The target was a cytochrome c domain-containing protein, possibly a single domain of it.

Target sequence: MLLPLAHEKTELIEVVRITDPMRHLSAEDLVGDDVAIWEPTQANQVLTLIKDLPGSELHRCFIPGWGIRAHSATDLLFQVAFCSRCHGARLRGPSVPAAQMGIHSFDPDSPPARELLERFRGSQSG

Starting minibinder sequence: NARRLKKRLEELFEQKLEIGAKIGATKKAESRVQAIKNRYERAERELAEAKGKGMSEAEVERELEKFFRRNIRLVELQIKIARKKYAENQ

All structures and outcomes below were computed by a structure prediction model, and real binding may differ.

The first mutant, Leu74His, was less likely to bind than the starting design, by the model. Leu74, on the binder's third helix, had packed against Glu14 and Ile37 in the target's strands. With histidine there, the complex could not be placed with confidence. A rigid, polar ring probably made a poor substitute for leucine against the hydrophobic Ile37.

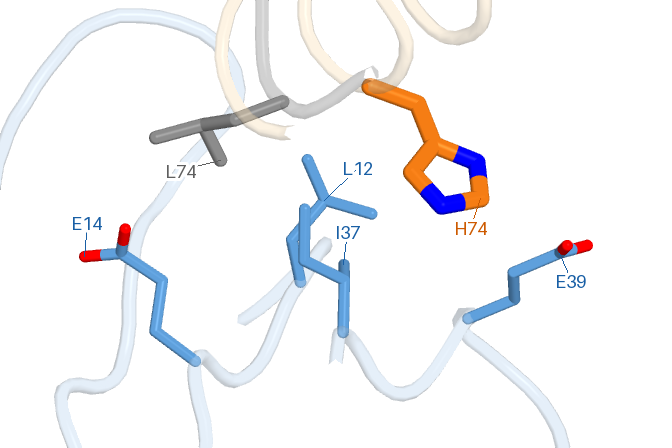
Leu74His near target Leu12, Glu14, Ile37 and Glu39, with the old side chain in gray, the new one in orange and target residues in blue. Here and below, any dashes link polar atoms that lie close in one sampled model; the discussion ignores those that don't recur across predictions.

Ile81Arg scored below the starting design, which remained the incumbent, or best design so far. Two turns further along the third helix, Ile81 had rested on target Glu11, Leu12 and Ala73. Arginine might in principle have paired with Glu11, but no reliable binding mode emerged, suggesting that nonpolar contact with Leu12 and Ala73 mattered more.

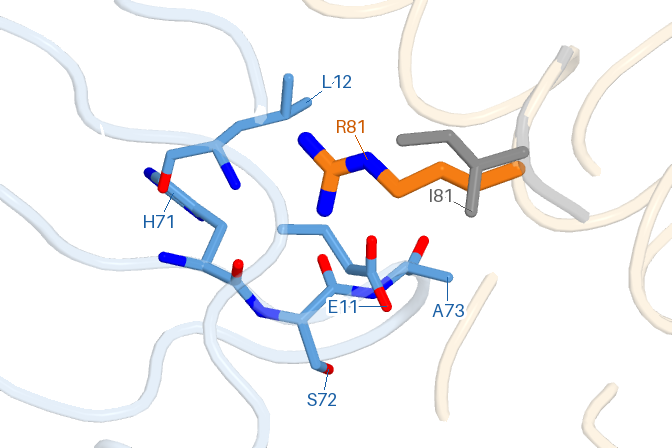
Ile81Arg, overlaid on the earlier pose, with target Glu11, Leu12, His71, Ser72 and Ala73.

Arg70Ser + Ile81Arg was predicted to be harmful. Arg70, also on the third helix, had lain against target Asp34 and Val35 and hydrogen-bonded to their backbone, a reach that serine lacks. The mutant's placement was uncertain. Because Ile81Arg had already had that effect alone, the cost of the serine could not be judged.

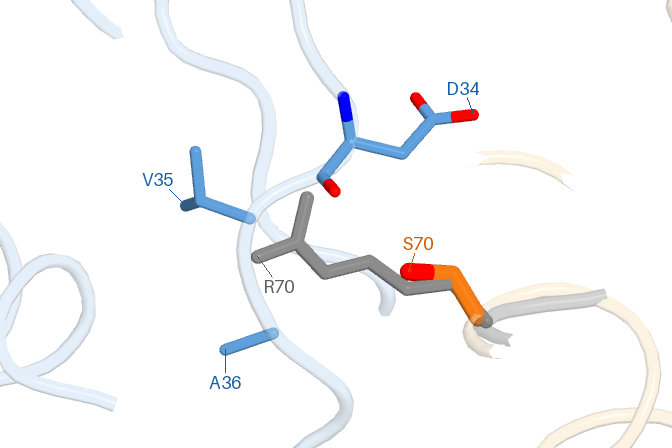
Arg70Ser, overlaid on the earlier pose, with target Asp34, Val35 and Ala36.

Arg73Ile gave a predicted loss. The binder's Arg73 had served two purposes on the third helix, packing against target Ile37 and forming a salt bridge with target Glu39. Isoleucine offers hydrophobic surface but no charge, and the model no longer settled on an arrangement of the two chains. The missing salt bridge was a plausible cause.

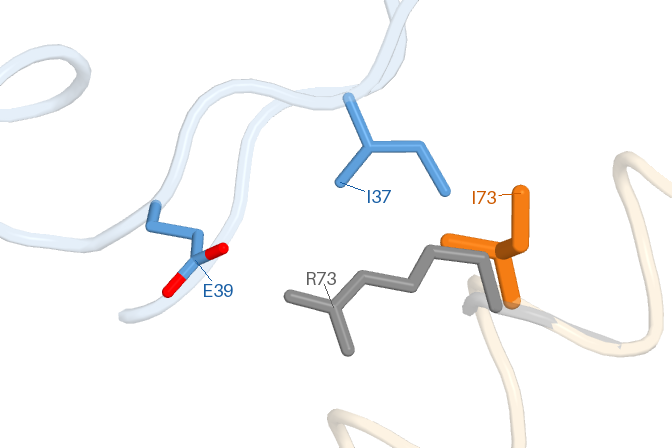
Arg73Ile with target Ile37 and Glu39.

Leu77Val was expected to be a weaker binder than the incumbent. Leu77 sat midway along the contacting stretch of the third helix, against target Leu12 and Glu39. Even this conservative substitution left the docking in doubt. Valine is shorter and less favorable in a helix, so being hydrophobic was apparently not enough.

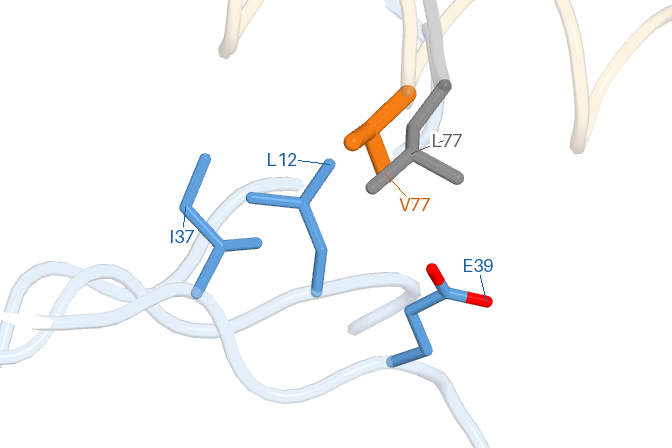
Leu77Val with target Leu12, Ile37 and Glu39.

Gln78Val was predicted to be harmless, scoring about level with the incumbent, and was not kept. Gln78, on the third helix, had only grazed target Leu12, His71, Ser72 and Ala73, and valine likewise brushed Leu12 and Ala73. A new hydrogen bond from binder Lys16 to the backbone of target Ala73 brought no evident benefit. Position 78 appeared peripheral.

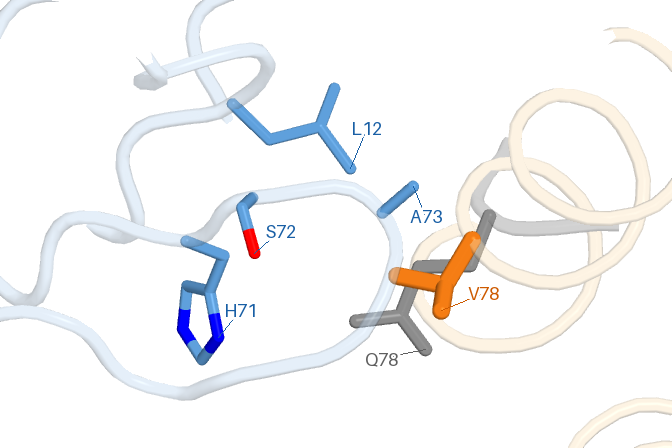
Gln78Val with target Leu12, His71, Ser72 and Ala73.

By the model, Ile81Asn was less likely to bind. The packing of isoleucine on target Glu11, Leu12 and Ala73 gave way to a complex with no dependable geometry. A long, charged residue and a small, neutral polar one had now both scored poorly here, which pointed to the loss of hydrophobic surface as the shared problem.

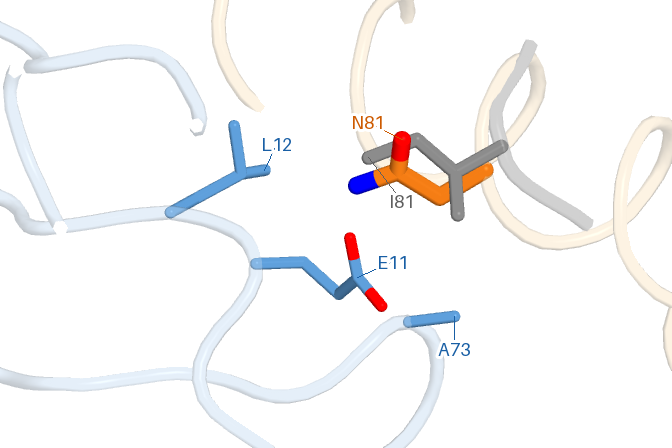
Ile81Asn, overlaid on the earlier pose, with target Glu11, Leu12 and Ala73.

Leu77Asn also scored below the incumbent. Asparagine branches like leucine, but it brought a polar amide to the site facing target Leu12 and Glu39, and the predicted complex was poorly defined. Together with the valine result, this suggested that the position needed both the reach and the nonpolar character of leucine.

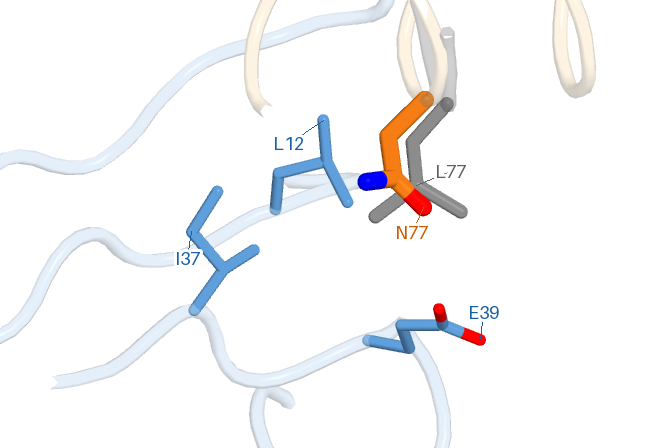
Leu77Asn with target Leu12, Ile37 and Glu39.

Ile23His + Arg70Ile produced a predicted loss. Ile23, on the binder's first helix, had made only glancing contact with target Thr74, whereas Arg70 had hydrogen-bonded to the backbone of target Asp34 and Val35. An isoleucine side chain cannot form such bonds. That may explain why no convincing complex was found, although neither substitution was tested alone.

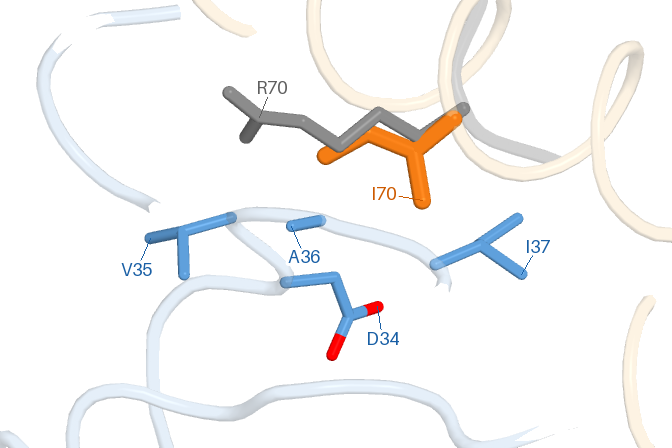
Arg70Ile, overlaid on the earlier pose, with target Asp34, Val35, Ala36 and Ile37.

Leu74Arg was predicted to be harmful. The leucine had covered target Glu14 and Ile37, and although arginine could complement the glutamate's charge, the model was unsure where the binder belonged. As with histidine, the likely difficulty was a larger, polar group at a site suited to compact nonpolar packing.

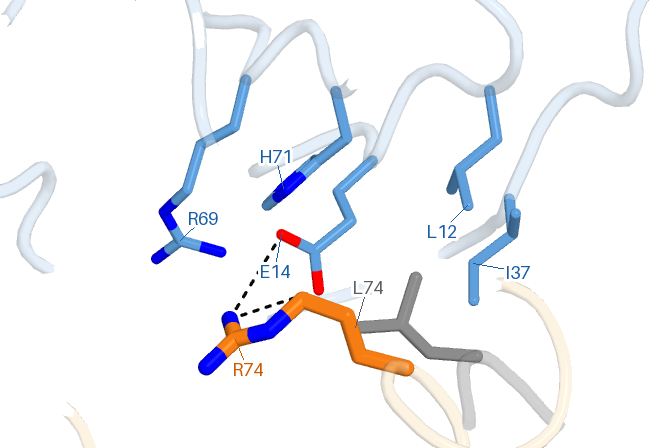
Leu74Arg with target Leu12, Glu14, Ile37, Arg69 and His71.

Arg32Met scored far above the incumbent and replaced it. Arg32, on the binder's second helix, had merely skimmed target Glu14, His71, Thr74 and Leu76, whereas methionine packed against His71 and Asp75. A flexible, uncharged side chain probably settled onto this surface more easily than an arginine with no salt bridge to satisfy it. The target's adjoining loop also became more engaged, as binder Lys16 hydrogen-bonded to the backbone of Thr74 and binder Ala25 packed on that residue. Binder Lys28 came close to the like charge of target Lys9, but this did not prevent the predicted gain.

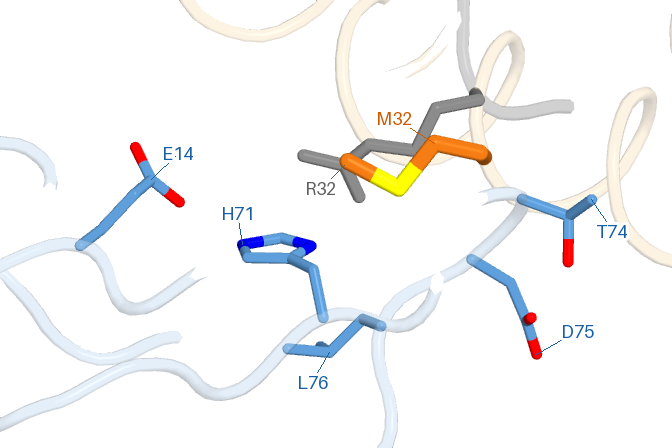
Arg32Met with target Glu14, His71, Thr74, Asp75 and Leu76.

On this new background, Lys16Tyr was far less likely to bind, by the model. Lys16, on the first helix, had supplied the hydrogen bond to the backbone of target Thr74, and with tyrosine the binder had no well-supported position. Either the loss of that bond or the bulk of the ring could have been responsible.

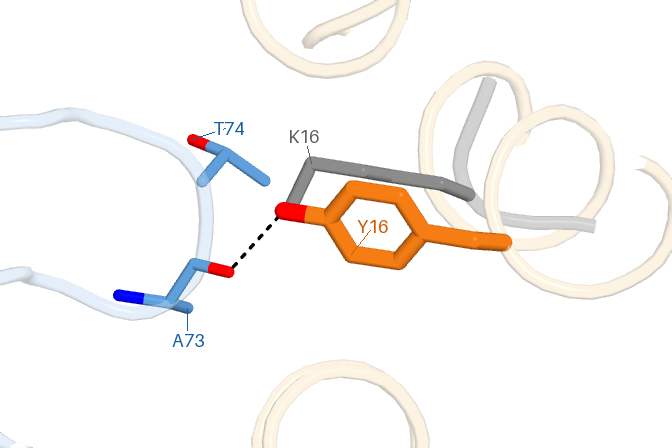
Lys16Tyr with target Ala73 and Thr74.

Leu74Tyr + Ala82Thr caused a large predicted loss. In the incumbent, Leu74 packed against target Glu14 and His71, but the tyrosine lay on Leu12, Ile37 and Glu39, and the binder adopted a different orientation. Further along the third helix, Ala82 had lightly touched target Ala73, while threonine made no consistent contact. The larger ring may have forced the rearrangement, though the two effects were not separated.

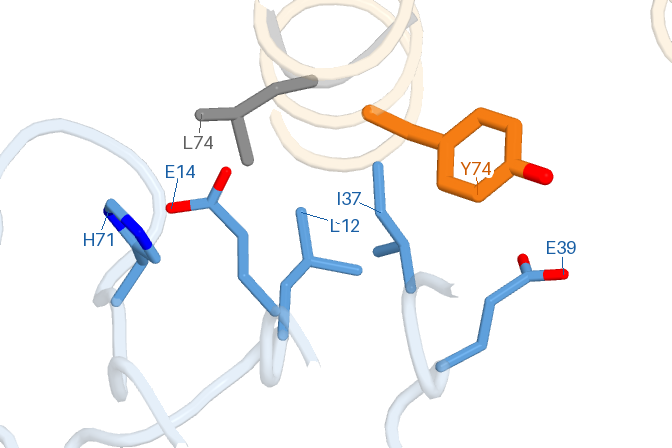
Leu74Tyr with target Leu12, Glu14, Ile37, Glu39 and His71.

Arg39Gln + Leu74His was expected to be a much weaker binder. Arg39, on the binder's second helix, had formed salt bridges with target Glu14 and Asp29 and lain against the like-charged Arg69. Glutamine removed that repulsion along with the ability to form salt bridges, while histidine replaced the leucine on target Glu14 and His71. The resulting arrangement was too uncertain to interpret. Leu74His had scored poorly before, so the share due to glutamine was unknown.

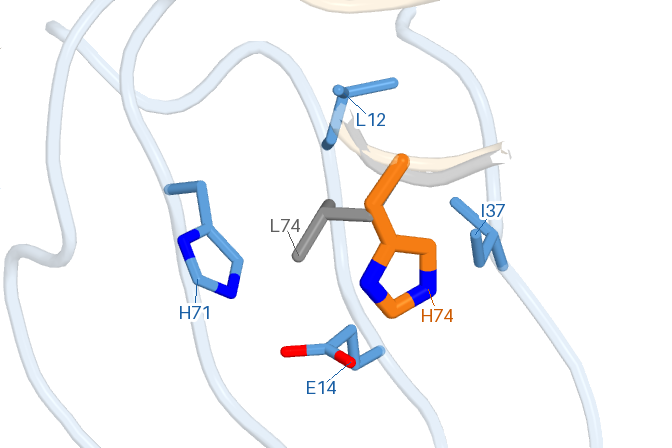
Leu74His, overlaid on the earlier pose, with target Leu12, Glu14, Ile37 and His71.

Lys28Tyr + Arg70Tyr was predicted to be helpful and became the incumbent, with Met32 retained. Lys28, on the second helix, had packed on target Asp75 while sitting near Lys9. Tyr28 removed this pairing of like charges, hydrogen-bonded to target His71 and spread across the loop from Ala73 to Leu76. Arg70 had contacted target Asp34 and its backbone, whereas Tyr70 hydrogen-bonded to Glu14 and packed on it and on the strand from Asp34 to Ile37. At both sites, a broad ring with a polar tip seemed to suit a mixed polar and nonpolar surface, but neither substitution could be credited alone.

Elsewhere, binder Ile23 and Lys85 now packed on target Thr74. The Lys16 hydrogen bond disappeared, as did the packing of binder Met32 on target Asp75 and of binder Arg39 on target Arg69. The Lys16 bond was therefore dispensable, at least in this background.

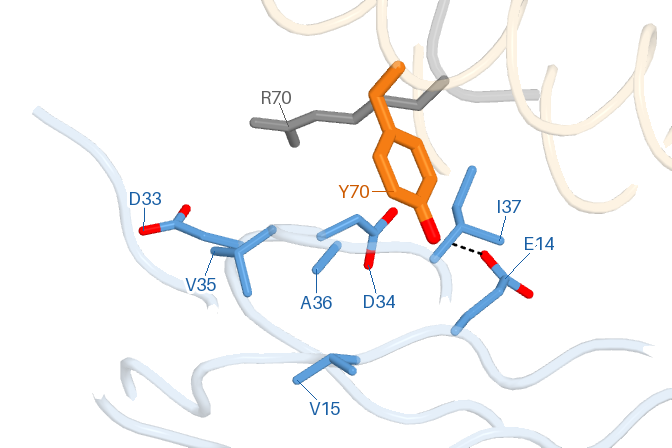
Arg70Tyr with target Glu14, Val15 and Asp33 through Ile37.

Arg39Trp + Leu74Val scored far below the new incumbent. Tryptophan gave up the salt bridges of Arg39 with target Glu14 and Asp29 and only brushed Asp29 and Leu30. Valine kept the contacts of Leu74 with target Glu14 and Ile37. Binder Tyr70 lost its packing on target Val35 and Ala36, and binder Arg42 left target Val31 and approached the positive Arg23. The contacts implicated the tryptophan more, but a cost from the shorter valine could not be excluded.

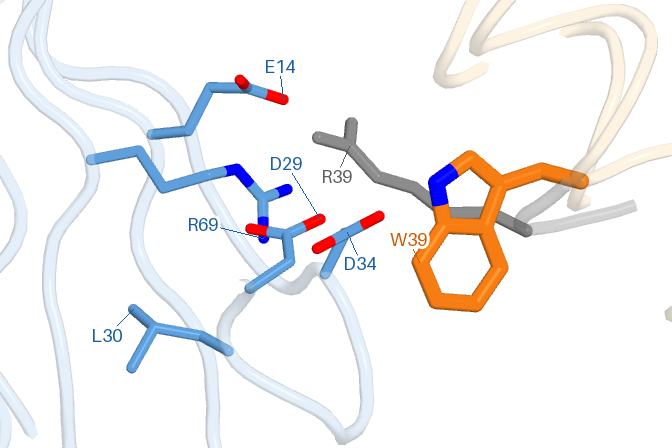
Arg39Trp with target Glu14, Asp29, Leu30, Asp34 and Arg69.

Ala25Leu was predicted to be very harmful. Position 25 lay in the loop between the binder's first two helices, and both alanine and leucine packed on target Thr74. With leucine, however, binder Tyr28 lost its hydrogen bond to target His71 and its packing on Thr74 and Leu76, while binder Arg39 returned to target Arg69. The added bulk probably kept the neighboring tyrosine from seating against the target's loop.

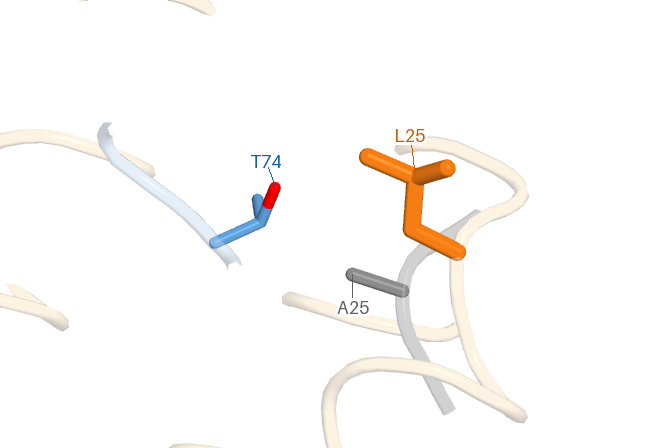
Ala25Leu with target Thr74.

Glu46Gln was predicted to be harmless, with no clear gain or loss, and was not carried forward. Neither glutamate nor glutamine at this second-helix position made lasting contact with the target, consistent with the charge mattering little.

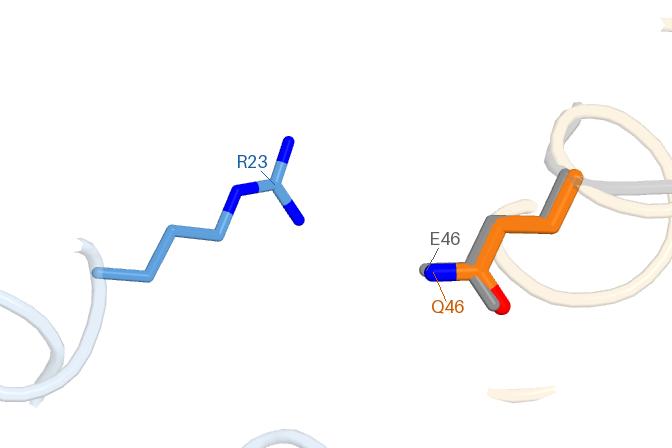
Glu46Gln with target Arg23.

Tyr28Met was expected to be a far weaker binder than the incumbent. Methionine kept only the contact with target Asp75, giving up the hydrogen bond to His71 and the packing on Ala73, Thr74 and Leu76. The binder shifted, and its Lys85 came away from target Thr74. Since methionine is also uncharged, the value of Tyr28 appeared to lie in its ring and hydroxyl, beyond any relief of repulsion from target Lys9.

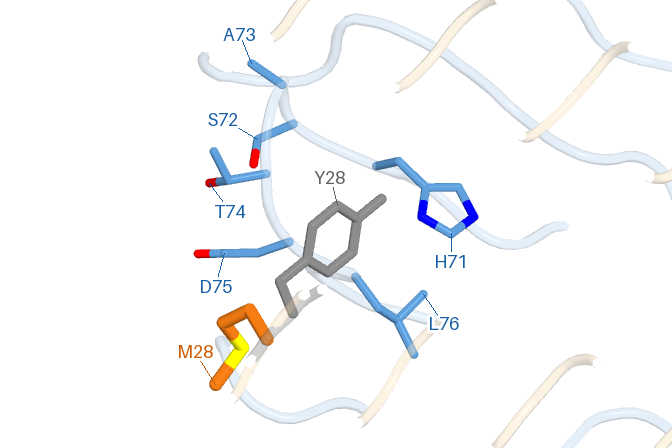
Tyr28Met with target His71 through Leu76.

The best design overall was Lys28Tyr + Arg32Met + Arg70Tyr. It scored far above the starting design, and its interface was modelled with confidence.

Final sequence: NARRLKKRLEELFEQKLEIGAKIGATKYAESMVQAIKNRYERAERELAEAKGKGMSEAEVERELEKFFRYNIRLVELQIKIARKKYAENQ

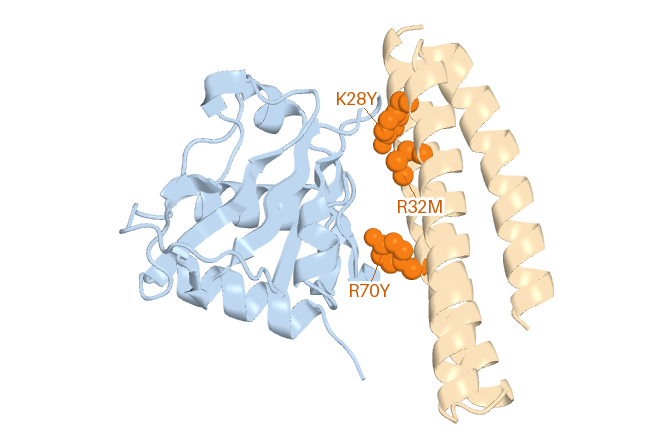
The whole final complex, with the target in pale blue, the binder in pale orange and the side chains that differ from the start as orange spheres.

For this target, the predictions favored a hydrophobic stripe on the binder's third helix, with Leu74, Leu77 and Ile81 covering the surface around target Leu12, Ile37 and Ala73. Fit appeared to matter as well as polarity, since polar replacements scored lower at all three positions, as did valine at 77. Positive residues flanked the stripe, with binder Arg73 paired to target Glu39 and binder Arg39 to target Glu14 and Asp29, although only Arg73 was tested alone. Binder Tyr70 combined packing along target Asp34 to Ile37 with a hydrogen bond to Glu14.

At the target's His71 to Leu76 segment, the predictions favored tyrosine at binder position 28, uncharged methionine at 32 and a small residue at 25, with binder Ile23 and Lys85 also resting on target Thr74. Binder positions 46 and 78 tolerated the substitutions tried. The changes to avoid, by the model, were polar or poorly sized residues in the stripe, removal of the arginines that paired with the target's acidic residues, loss of the tyrosine at 28, and added bulk at position 25 or, on the evidence of one mutant, position 16.